Sequence variants of a minibinder against Mini-ribonuclease 3

The target was Mini-ribonuclease 3 from Alicyclobacillaceae.

Target sequence: MKNWTVSELSPLVLAYLGDAVWELYARNHVLTRGIRRPSELHRAATAYVSAAAQAKLAAELWESLNDEEQAIMRRGRNAKSGHVRRNADVLDYRHSTGFEALIGYLYGNGSHERLEQVCQMALERVDKWKGQE

Starting binder sequence: GKAEKRYYENKKNRRVDALDEIADTAEAKGNKKLAKRIKALIKEVEKSDPSDAKAVARHNAEILEFVEEVIASQ

Backbone model:
Amino acid sequence: MKNWTVSELSPLVLAYLGDAVWELYARNHVLTRGIRRPSELHRAATAYVSAAAQAKLAAELWESLNDEEQAIMRRGRNAKSGHVRRNADVLDYRHSTGFEALIGYLYGNGSHERLEQVCQMALERVDKWKGQE
Amino acid sequence: GKAEKRYYENKKNRRVDALDEIADTAEAKGNKKLAKRIKALIKEVEKSDPSDAKAVARHNAEILEFVEEVIASQ
């Protein structure tokens, strides 16, 4: 990849990047739980990568983020999309954009330790929601 | 089911949103030829089945190439 920096990327491009990065963390997490078949891997990962899950993560992680991280997530949430608007789906999509923009930002600016910390907090939160039984 | 369809549609929306931003950036930099090429890919992505893994992989590769072209554009 040539000379690009995180500051040159809009929140929607950062979210696009973060989508892939978060998917990798989610799939790795599911693999450590013994799921190996590709179709099962995808389905198991959906609990972590759905827009609804990411929207809830954005809300629950908010107080754990510093000012810069909160600003990135707010920018992603508030970024305009030209696509079909639905009621709750639109809200979830917007908040998920904020979460993924944060992940893309941390990955793109080389904040590897912080990225790991945020992703581990997020994975643990989802596990609490679904793993209570 | 519905949750799985929504997941793929949201991924597709993510790709289109990124391409829209990249096209706008190319326009702002005055590179109308590049913007036109990016908009052509948007149309291809919008028509595609978002669960088609081969198409998705191709589209993601093209998006990343366009990101680099737009950043390098003066």
């Amino acid at each position: 990849m040539k000379n690009w920096t995180v500051s040159e990327l809009s929140p929607l491009v950062l979210a696009y990047l973060g989508d892939a990065v978060w998917e990798l963390y989610a799939r790795n997490h599911v693999l450590t739980r013994g799921i190996r078949r590709p179709s099962e891997l995808h389905r198991a990962a959906t609990a972590y990568v759905s827009a609804a899950a990411q929207a809830k993560l954005a809300a629950e992680l908010w107080e754990s983020l510093n000012d810069e991280e909160q600003a990135i997530m707010r920018r992603g949430r508030n970024a305009k999309s030209g696509h079909v608007r639905r009621n709750a789906d639109v809200l979830d999509y917007r908040h998920s954009t904020g979460f993924e923009a944060l992940i893309g930002y941390l990955y793109g600016n080389g904040s590897h330790e912080r990225l790991e910390q945020v992703c581990q907090m997020a994975l643990e939160r989802v596990d609490k929601w679904k793993g209570q039984e | 089911g519905k949750a799985e369809k929504r997941y793929y549609e949201n991924k597709k929306n993510r790709r289109v949103d990124a391409l829209d931003e990249i096209a706008d950036t190319a326009e702002a930099k005055g590179n109308k030829k590049l913007a036109k090429r990016i908009k052509a890919l948007i149309k291809e992505v919008e028509k595609s089945d978002p669960s088609d893994a081969k198409a998705v992989a191709r589209h993601n590769a093209e998006i990343l190439e366009f990101v680099e072209e737009v950043i390098a554009s003066q």

All structures and effects on binding described here were computed predictions, not measurements.

The first variant, Arg15Tyr, replaced an arginine in the binder's first helix that lay against target Tyr16. With the starting sequence as the baseline, the mutation lowered predicted affinity and was dropped. The variant could not be placed reliably on the target, so no contacts were available to explain the loss.

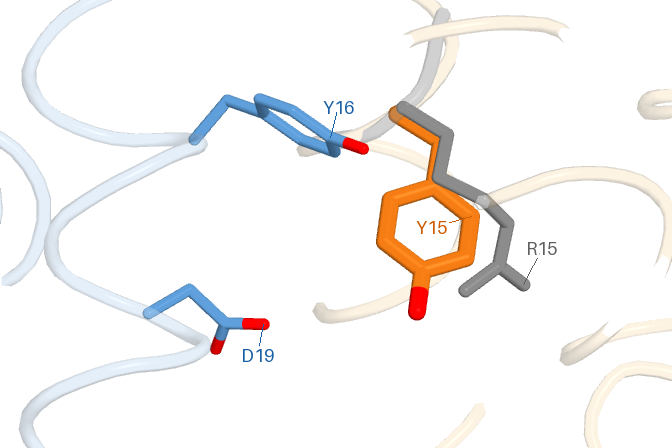
Arg15Tyr is shown with the old side chain in gray, the new one in orange, and target Tyr16 and Asp19 in blue. These views use one predicted model apiece and draw its polar contacts as dashes; the text counts only contacts that most of the models share.

Glu21Asn+Ile63Trp altered a first-helix glutamate that hydrogen-bonded to target Ser10 and touched Leu12, and a third-helix isoleucine resting on target Tyr16. For this binder, the pair greatly hindered predicted binding. No dependable complex emerged. The bulky tryptophan may have crowded target Tyr16, but neither mutation was tested alone.

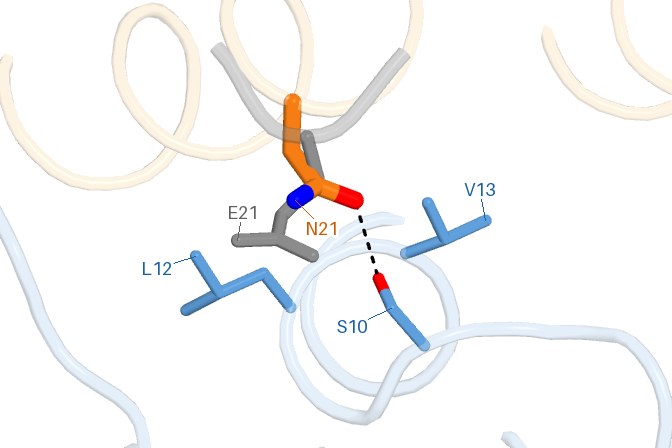
Glu21Asn is shown with target Ser10, Leu12 and Val13.

Arg14Glu reversed a charge in the first helix. The arginine had lain against target Ala15, Tyr16 and Tyr93, hydrogen-bonded to Ser96 and Thr97, and formed a salt bridge with Glu100. The modelled effect was a looser hold on the target. The glutamate sat near target Asp19 and Glu100, where it was probably repelled, and binder Tyr7 and Tyr8 also lost contact with target His42.

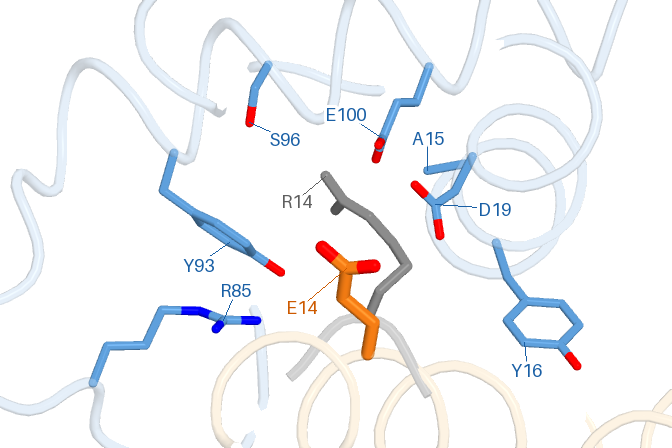
Arg14Glu is shown with target residues including Asp19, Tyr93, Ser96 and Glu100.

Ile63Val+Val67Ile changed the third helix, where Ile63 met target Tyr16 and Val67 only grazed target Leu9 and Val13. Relative to the starting sequence, the pair raised predicted affinity, and this variant became the parent sequence for further mutations. Val63 kept its contact, while Ile67 settled against target Trp4 and Val13. Its extra carbon plausibly filled this hydrophobic patch better, although the two effects were not separated.

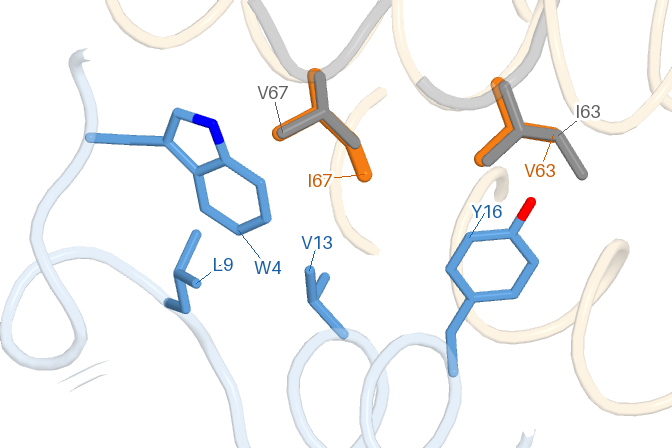
Ile63Val+Val67Ile is shown with target Trp4, Leu9, Val13 and Tyr16.

Arg15Val+Glu68Asp replaced the arginine beside target Tyr16 and a third-helix glutamate that skimmed target Lys2 and Trp4. The combination hindered predicted binding. Val15 still met target Tyr16, and Asp68 gained a hydrogen bond to target Trp4, so the contacts did not explain the loss.

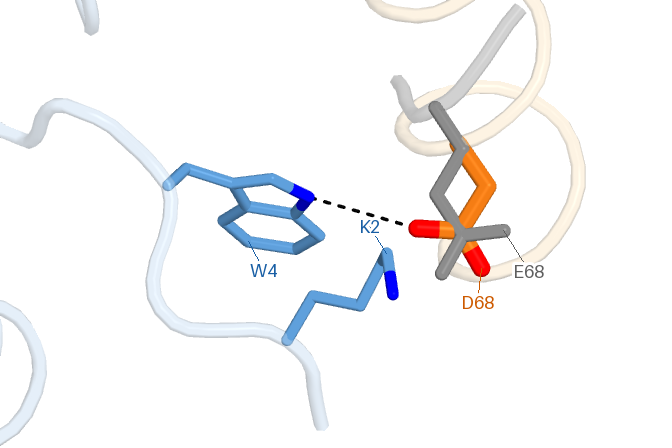
Glu68Asp is shown with target Lys2 and Trp4.

Arg14Tyr+Glu46Leu exchanged the arginine paired with target Glu100 and a second-helix glutamate just within reach of target His83. The predicted hold became far looser, and no reliable binding arrangement was found. Tyrosine cannot form arginine's salt bridge, an explanation consistent with Arg14Glu, though Leu46 may have contributed.

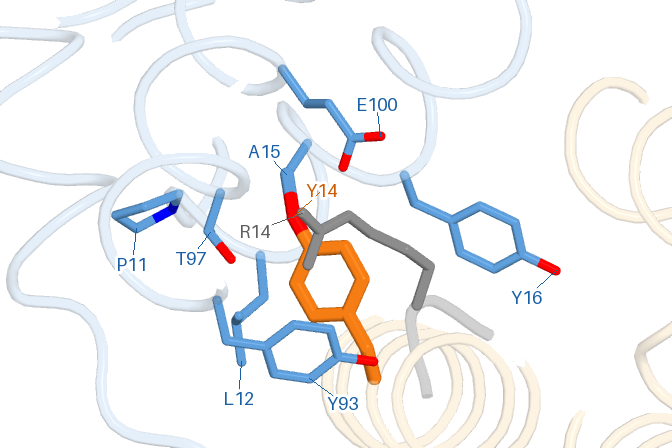
Arg14Tyr is shown with target residues including Tyr16, Tyr93, Thr97 and Glu100.

Arg15Lys+Asp17Glu made two charge-preserving swaps in the first helix. Arg15 touched target Tyr16, while Asp17 touched target Leu12 and hydrogen-bonded to Ser81 and Tyr93. Predicted affinity stayed at about the level of the parent sequence, which was retained. Lys15 still met target Tyr16, and Glu17 kept the bond to target Tyr93 but not to Ser81. Similar chemistry probably preserved enough of the interface.

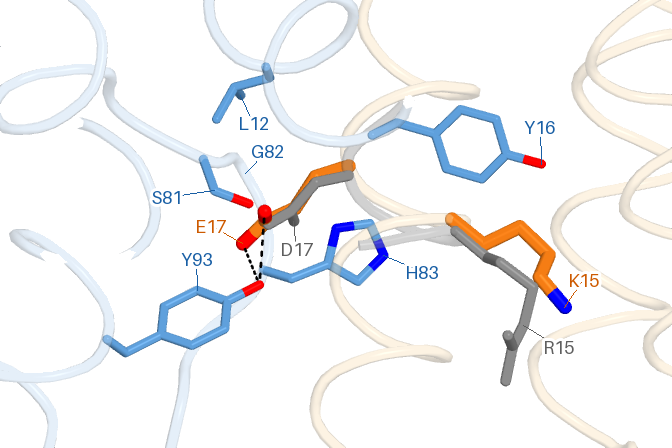
Arg15Lys+Asp17Glu is shown with target residues including Leu12, Tyr16, Ser81 and Tyr93.

Tyr7Phe+Glu21Leu involved two polar first-helix residues. Tyr7 hydrogen-bonded to target Glu23 and lay against His42 and Val49, while Glu21 bonded to target Ser10. Together the mutations severely hindered predicted binding, and the binder's placement became uncertain. Neither new side chain can form hydrogen bonds, a likely cause, but their shares of the loss were unknown.

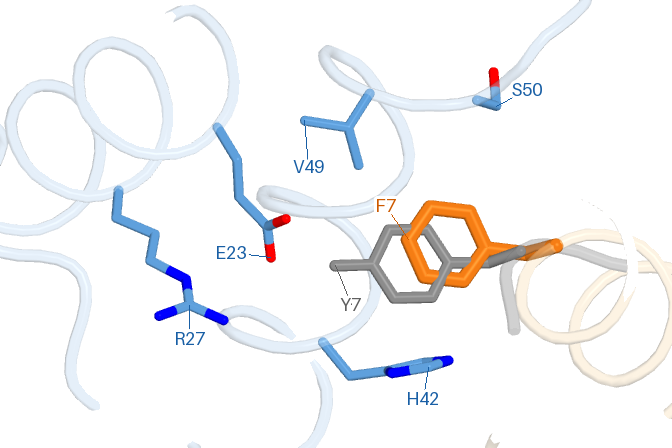
Tyr7Phe is shown with target residues including Glu23, His42 and Val49.

Val63Ile+Ile71Pro restored isoleucine beside target Tyr16 and replaced a residue near the end of the third helix that leaned on target Trp4. The modelled hold tightened, and both mutations entered the parent sequence. Ile63 kept its contact and Pro71 only brushed target Asn3 and Trp4, but binder Glu68 gained contact with target Lys2 and a hydrogen bond to the Asn3 backbone. Proline disrupts helices and may have reshaped this end favorably, although it was not tested alone.

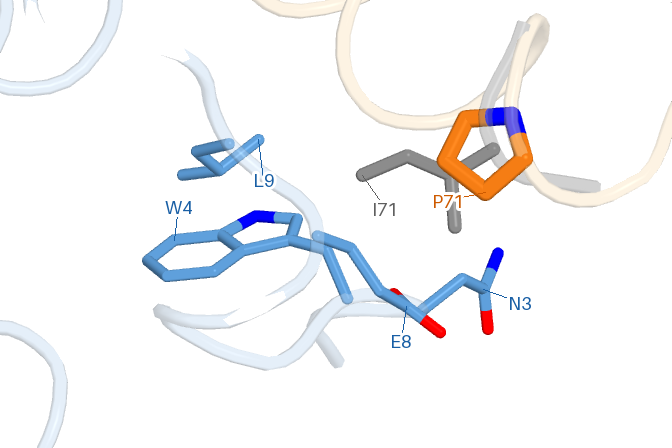
Ile71Pro is shown with target Asn3, Trp4, Glu8 and Leu9.

Ile67Val+Glu68Val shortened the isoleucine touching target Trp4, Val13 and Tyr16, and removed the glutamate bonded to target Asn3 and Trp4. Against the parent sequence, the pair lowered predicted affinity. Val67 retained only target Val13, and Val68 touched target Asn3 without hydrogen bonding. Reduced hydrophobic contact, the lost bonds, or both could have been responsible.

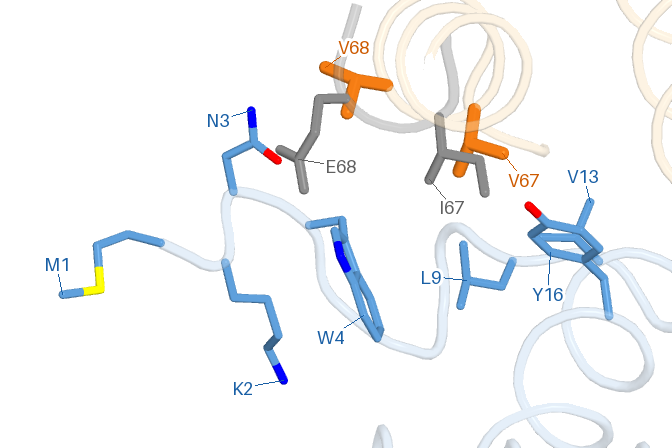
Ile67Val+Glu68Val is shown with target residues including Asn3, Trp4, Val13 and Tyr16.

Glu21Ser shortened the residue that bonded to target Ser10 and touched Leu12. For this binder, the mutation helped predicted binding, and it was carried forward. Serine kept both interactions, while binder Lys11 and Arg14 gained contact with target Asp19 and Tyr16, respectively. A small polar side chain may have let the first helix seat better while still supplying the hydrogen bond.

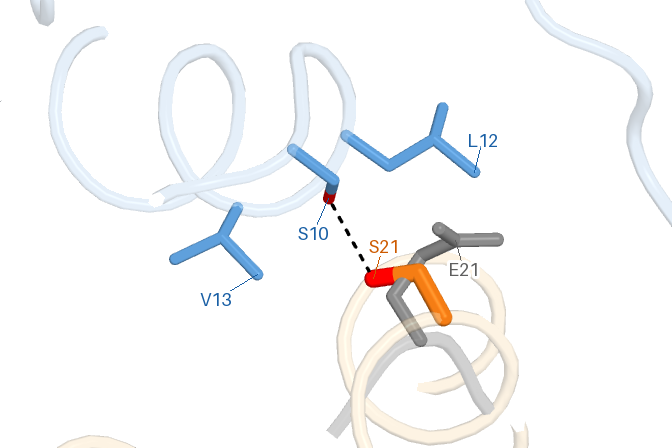
Glu21Ser is shown with target Ser10, Leu12 and Val13.

Ser21Phe put an aromatic ring in place of that serine beside target Ser10 and Leu12. The computed hold became much looser. Phenylalanine touched target Trp4, Ser10 and Val13 but lacked the hydrogen bond, and binder Asn13 and Arg14 lost their backbone hydrogen bonds with target Tyr93. The ring probably displaced the helix, costing more than its new contacts supplied.

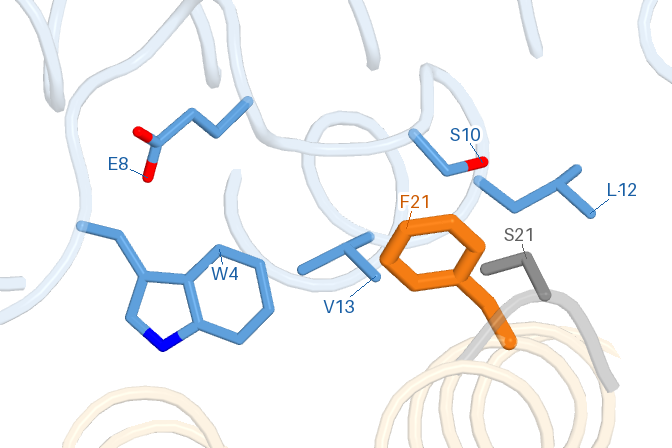
Ser21Phe is shown with target Trp4, Glu8, Ser10, Leu12 and Val13.

Ile42Leu+Glu46Phe changed the second helix, where Ile42 had no consistent target contact and Glu46 now hydrogen-bonded to target His83. Predicted affinity remained near baseline, and the parent sequence was kept. Both new residues made only glancing contact with target His83, suggesting that these positions contributed little.

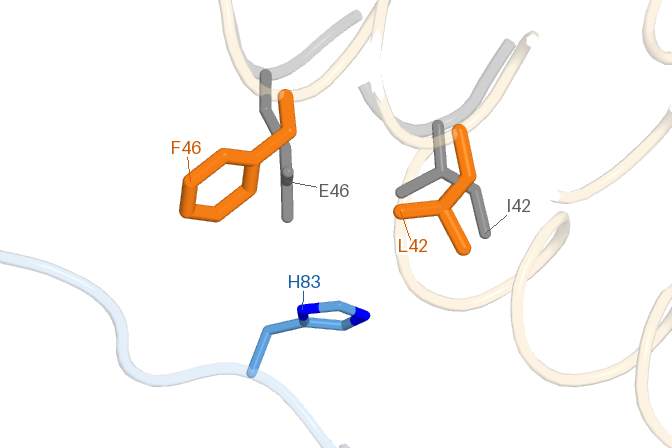
Ile42Leu+Glu46Phe is shown with target His83.

Val16Leu+Ile22Leu replaced first-helix residues touching target His83 and Val13, respectively. The pair helped predicted binding and joined the parent sequence. Both leucines kept those partners, binder Asn13 and Asp20 gained contact with target His83, and binder Ile67 reached target Leu9. Leucine suits helices better than valine or isoleucine, which branch near the backbone, and this may have improved the fit. Neither mutation could be credited individually.

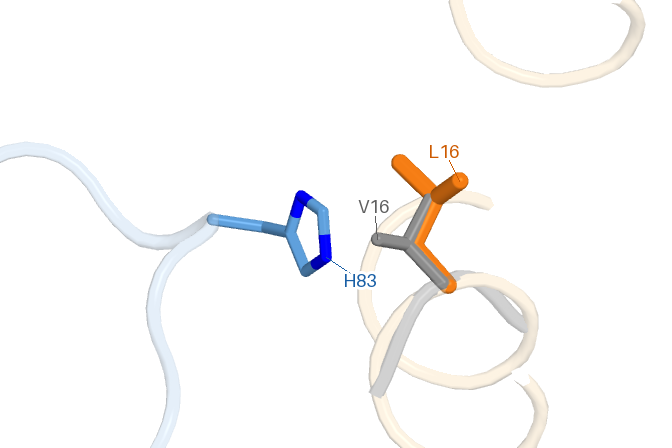
Val16Leu is shown with target His83.

Leu16Ser+Asn60Ile exchanged the leucine against target His83 and a third-helix asparagine hydrogen-bonded to target Tyr16. The effect was a far looser predicted hold. Ser16 still touched target His83, but Ile60 scarcely reached target Tyr16, and binder Ile67 lost target Leu9. The missing hydrogen bond and serine's smaller surface were both plausible causes.

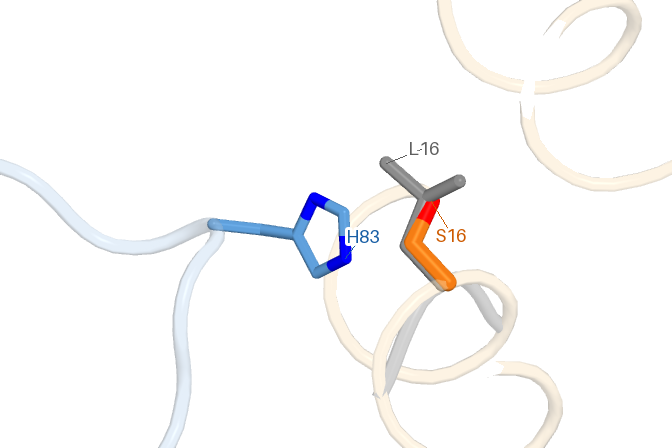
Leu16Ser is shown with target His83.

Arg6Lys+Asp20Glu altered first-helix residues that formed a salt bridge with target Asp89 and a hydrogen bond with target His83, respectively. Compared with the parent sequence, predicted affinity was about the same, and the pair was not adopted. Both interactions survived, probably because each replacement kept the original charge.

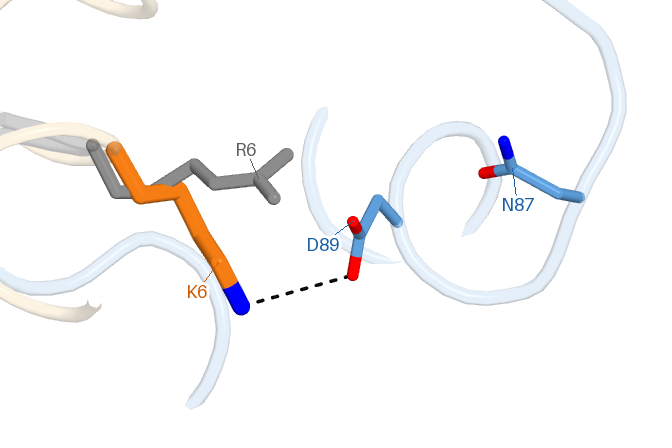
Arg6Lys is shown with target Asn87 and Asp89.

Arg6Lys+Asp17Asn repeated the swap beside target Asp89 and neutralized the aspartate bonded to target Ser81 and Tyr93. This combination hindered predicted binding. Asn17 kept the bond to target Tyr93 but traded Ser81 bonding for the backbone of target Gly82 and His83. Lys6 left its salt bridge and lay near the positive target Arg85, while binder Arg14 lost contact with target Ala15 and Tyr16. The earlier tolerance of Lys6 pointed toward Asn17, though the lysine's new position left doubt.

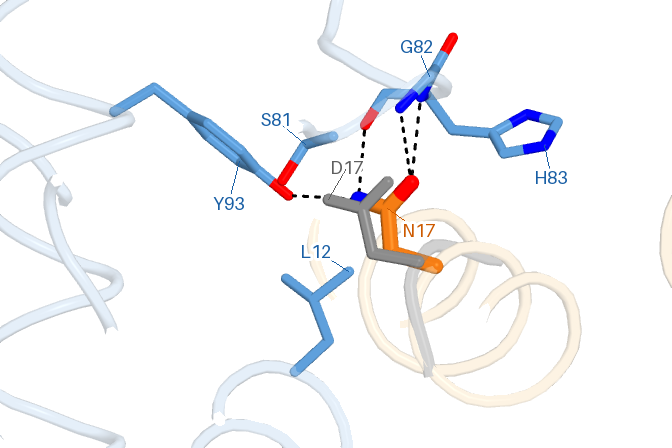
Asp17Asn is shown with target Leu12, Ser81, Gly82, His83 and Tyr93.

Glu68Gln removed the charge from the third-helix residue hydrogen-bonded to target Asn3. The modelled hold was neither appreciably tighter nor looser, and the parent sequence stood. Glutamine kept the bond, suggesting that the charge was dispensable here.

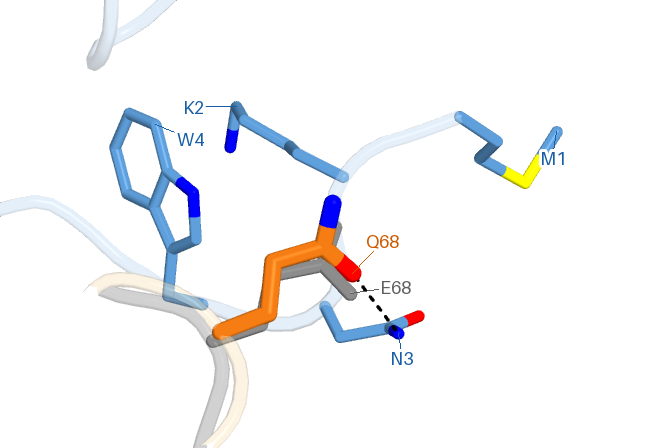
Glu68Gln is shown with target Met1, Lys2, Asn3 and Trp4.

The best design overall carried Val16Leu+Glu21Ser+Ile22Leu+Val67Ile+Ile71Pro. Its predicted binding was far better than that of the starting sequence, and its interface was modelled with confidence.

Final binder sequence: GKAEKRYYENKKNRRLDALDSLADTAEAKGNKKLAKRIKALIKEVEKSDPSDAKAVARHNAEILEFIEEVPASQ

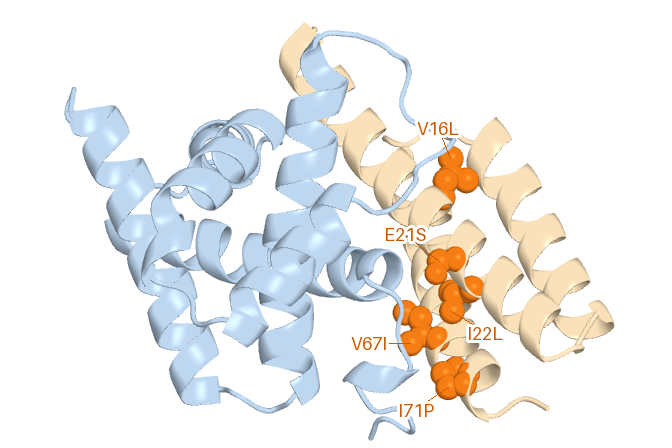
The final complex is shown with the target in pale blue, the binder in pale orange, and side chains that differ from the start as orange spheres.

Taken together, the predictions favored a binder whose first helix carried most of the interface. They preferred arginine at position 14, reaching target Ser96, Thr97 and Glu100, and a small hydrogen-bonding serine at 21, facing target Ser10. Paired mutations gave less direct support for an acidic residue at 17, a long basic one at 15, and leucines at 16 and 22 against target His83 and Val13. Binder Arg6, Tyr7 and Lys11 complemented the acidic target residues Asp89, Glu23 and Asp19, although their individual importance was not established.

On the third helix, the favored design placed Asn60 and Ile63 against target Tyr16 and Ile67 on the hydrophobic patch around target Trp4, Leu9 and Val13, followed by a hydrogen-bonding residue at 68 and proline at 71. The predictions argued most directly against a negative charge at binder position 14, tyrosine at 15 and a bulky aromatic ring at 21. More tentatively, they disfavored tryptophan at 63 and nonpolar replacements for the hydrogen-bonding side chains at 7, 60 and 68.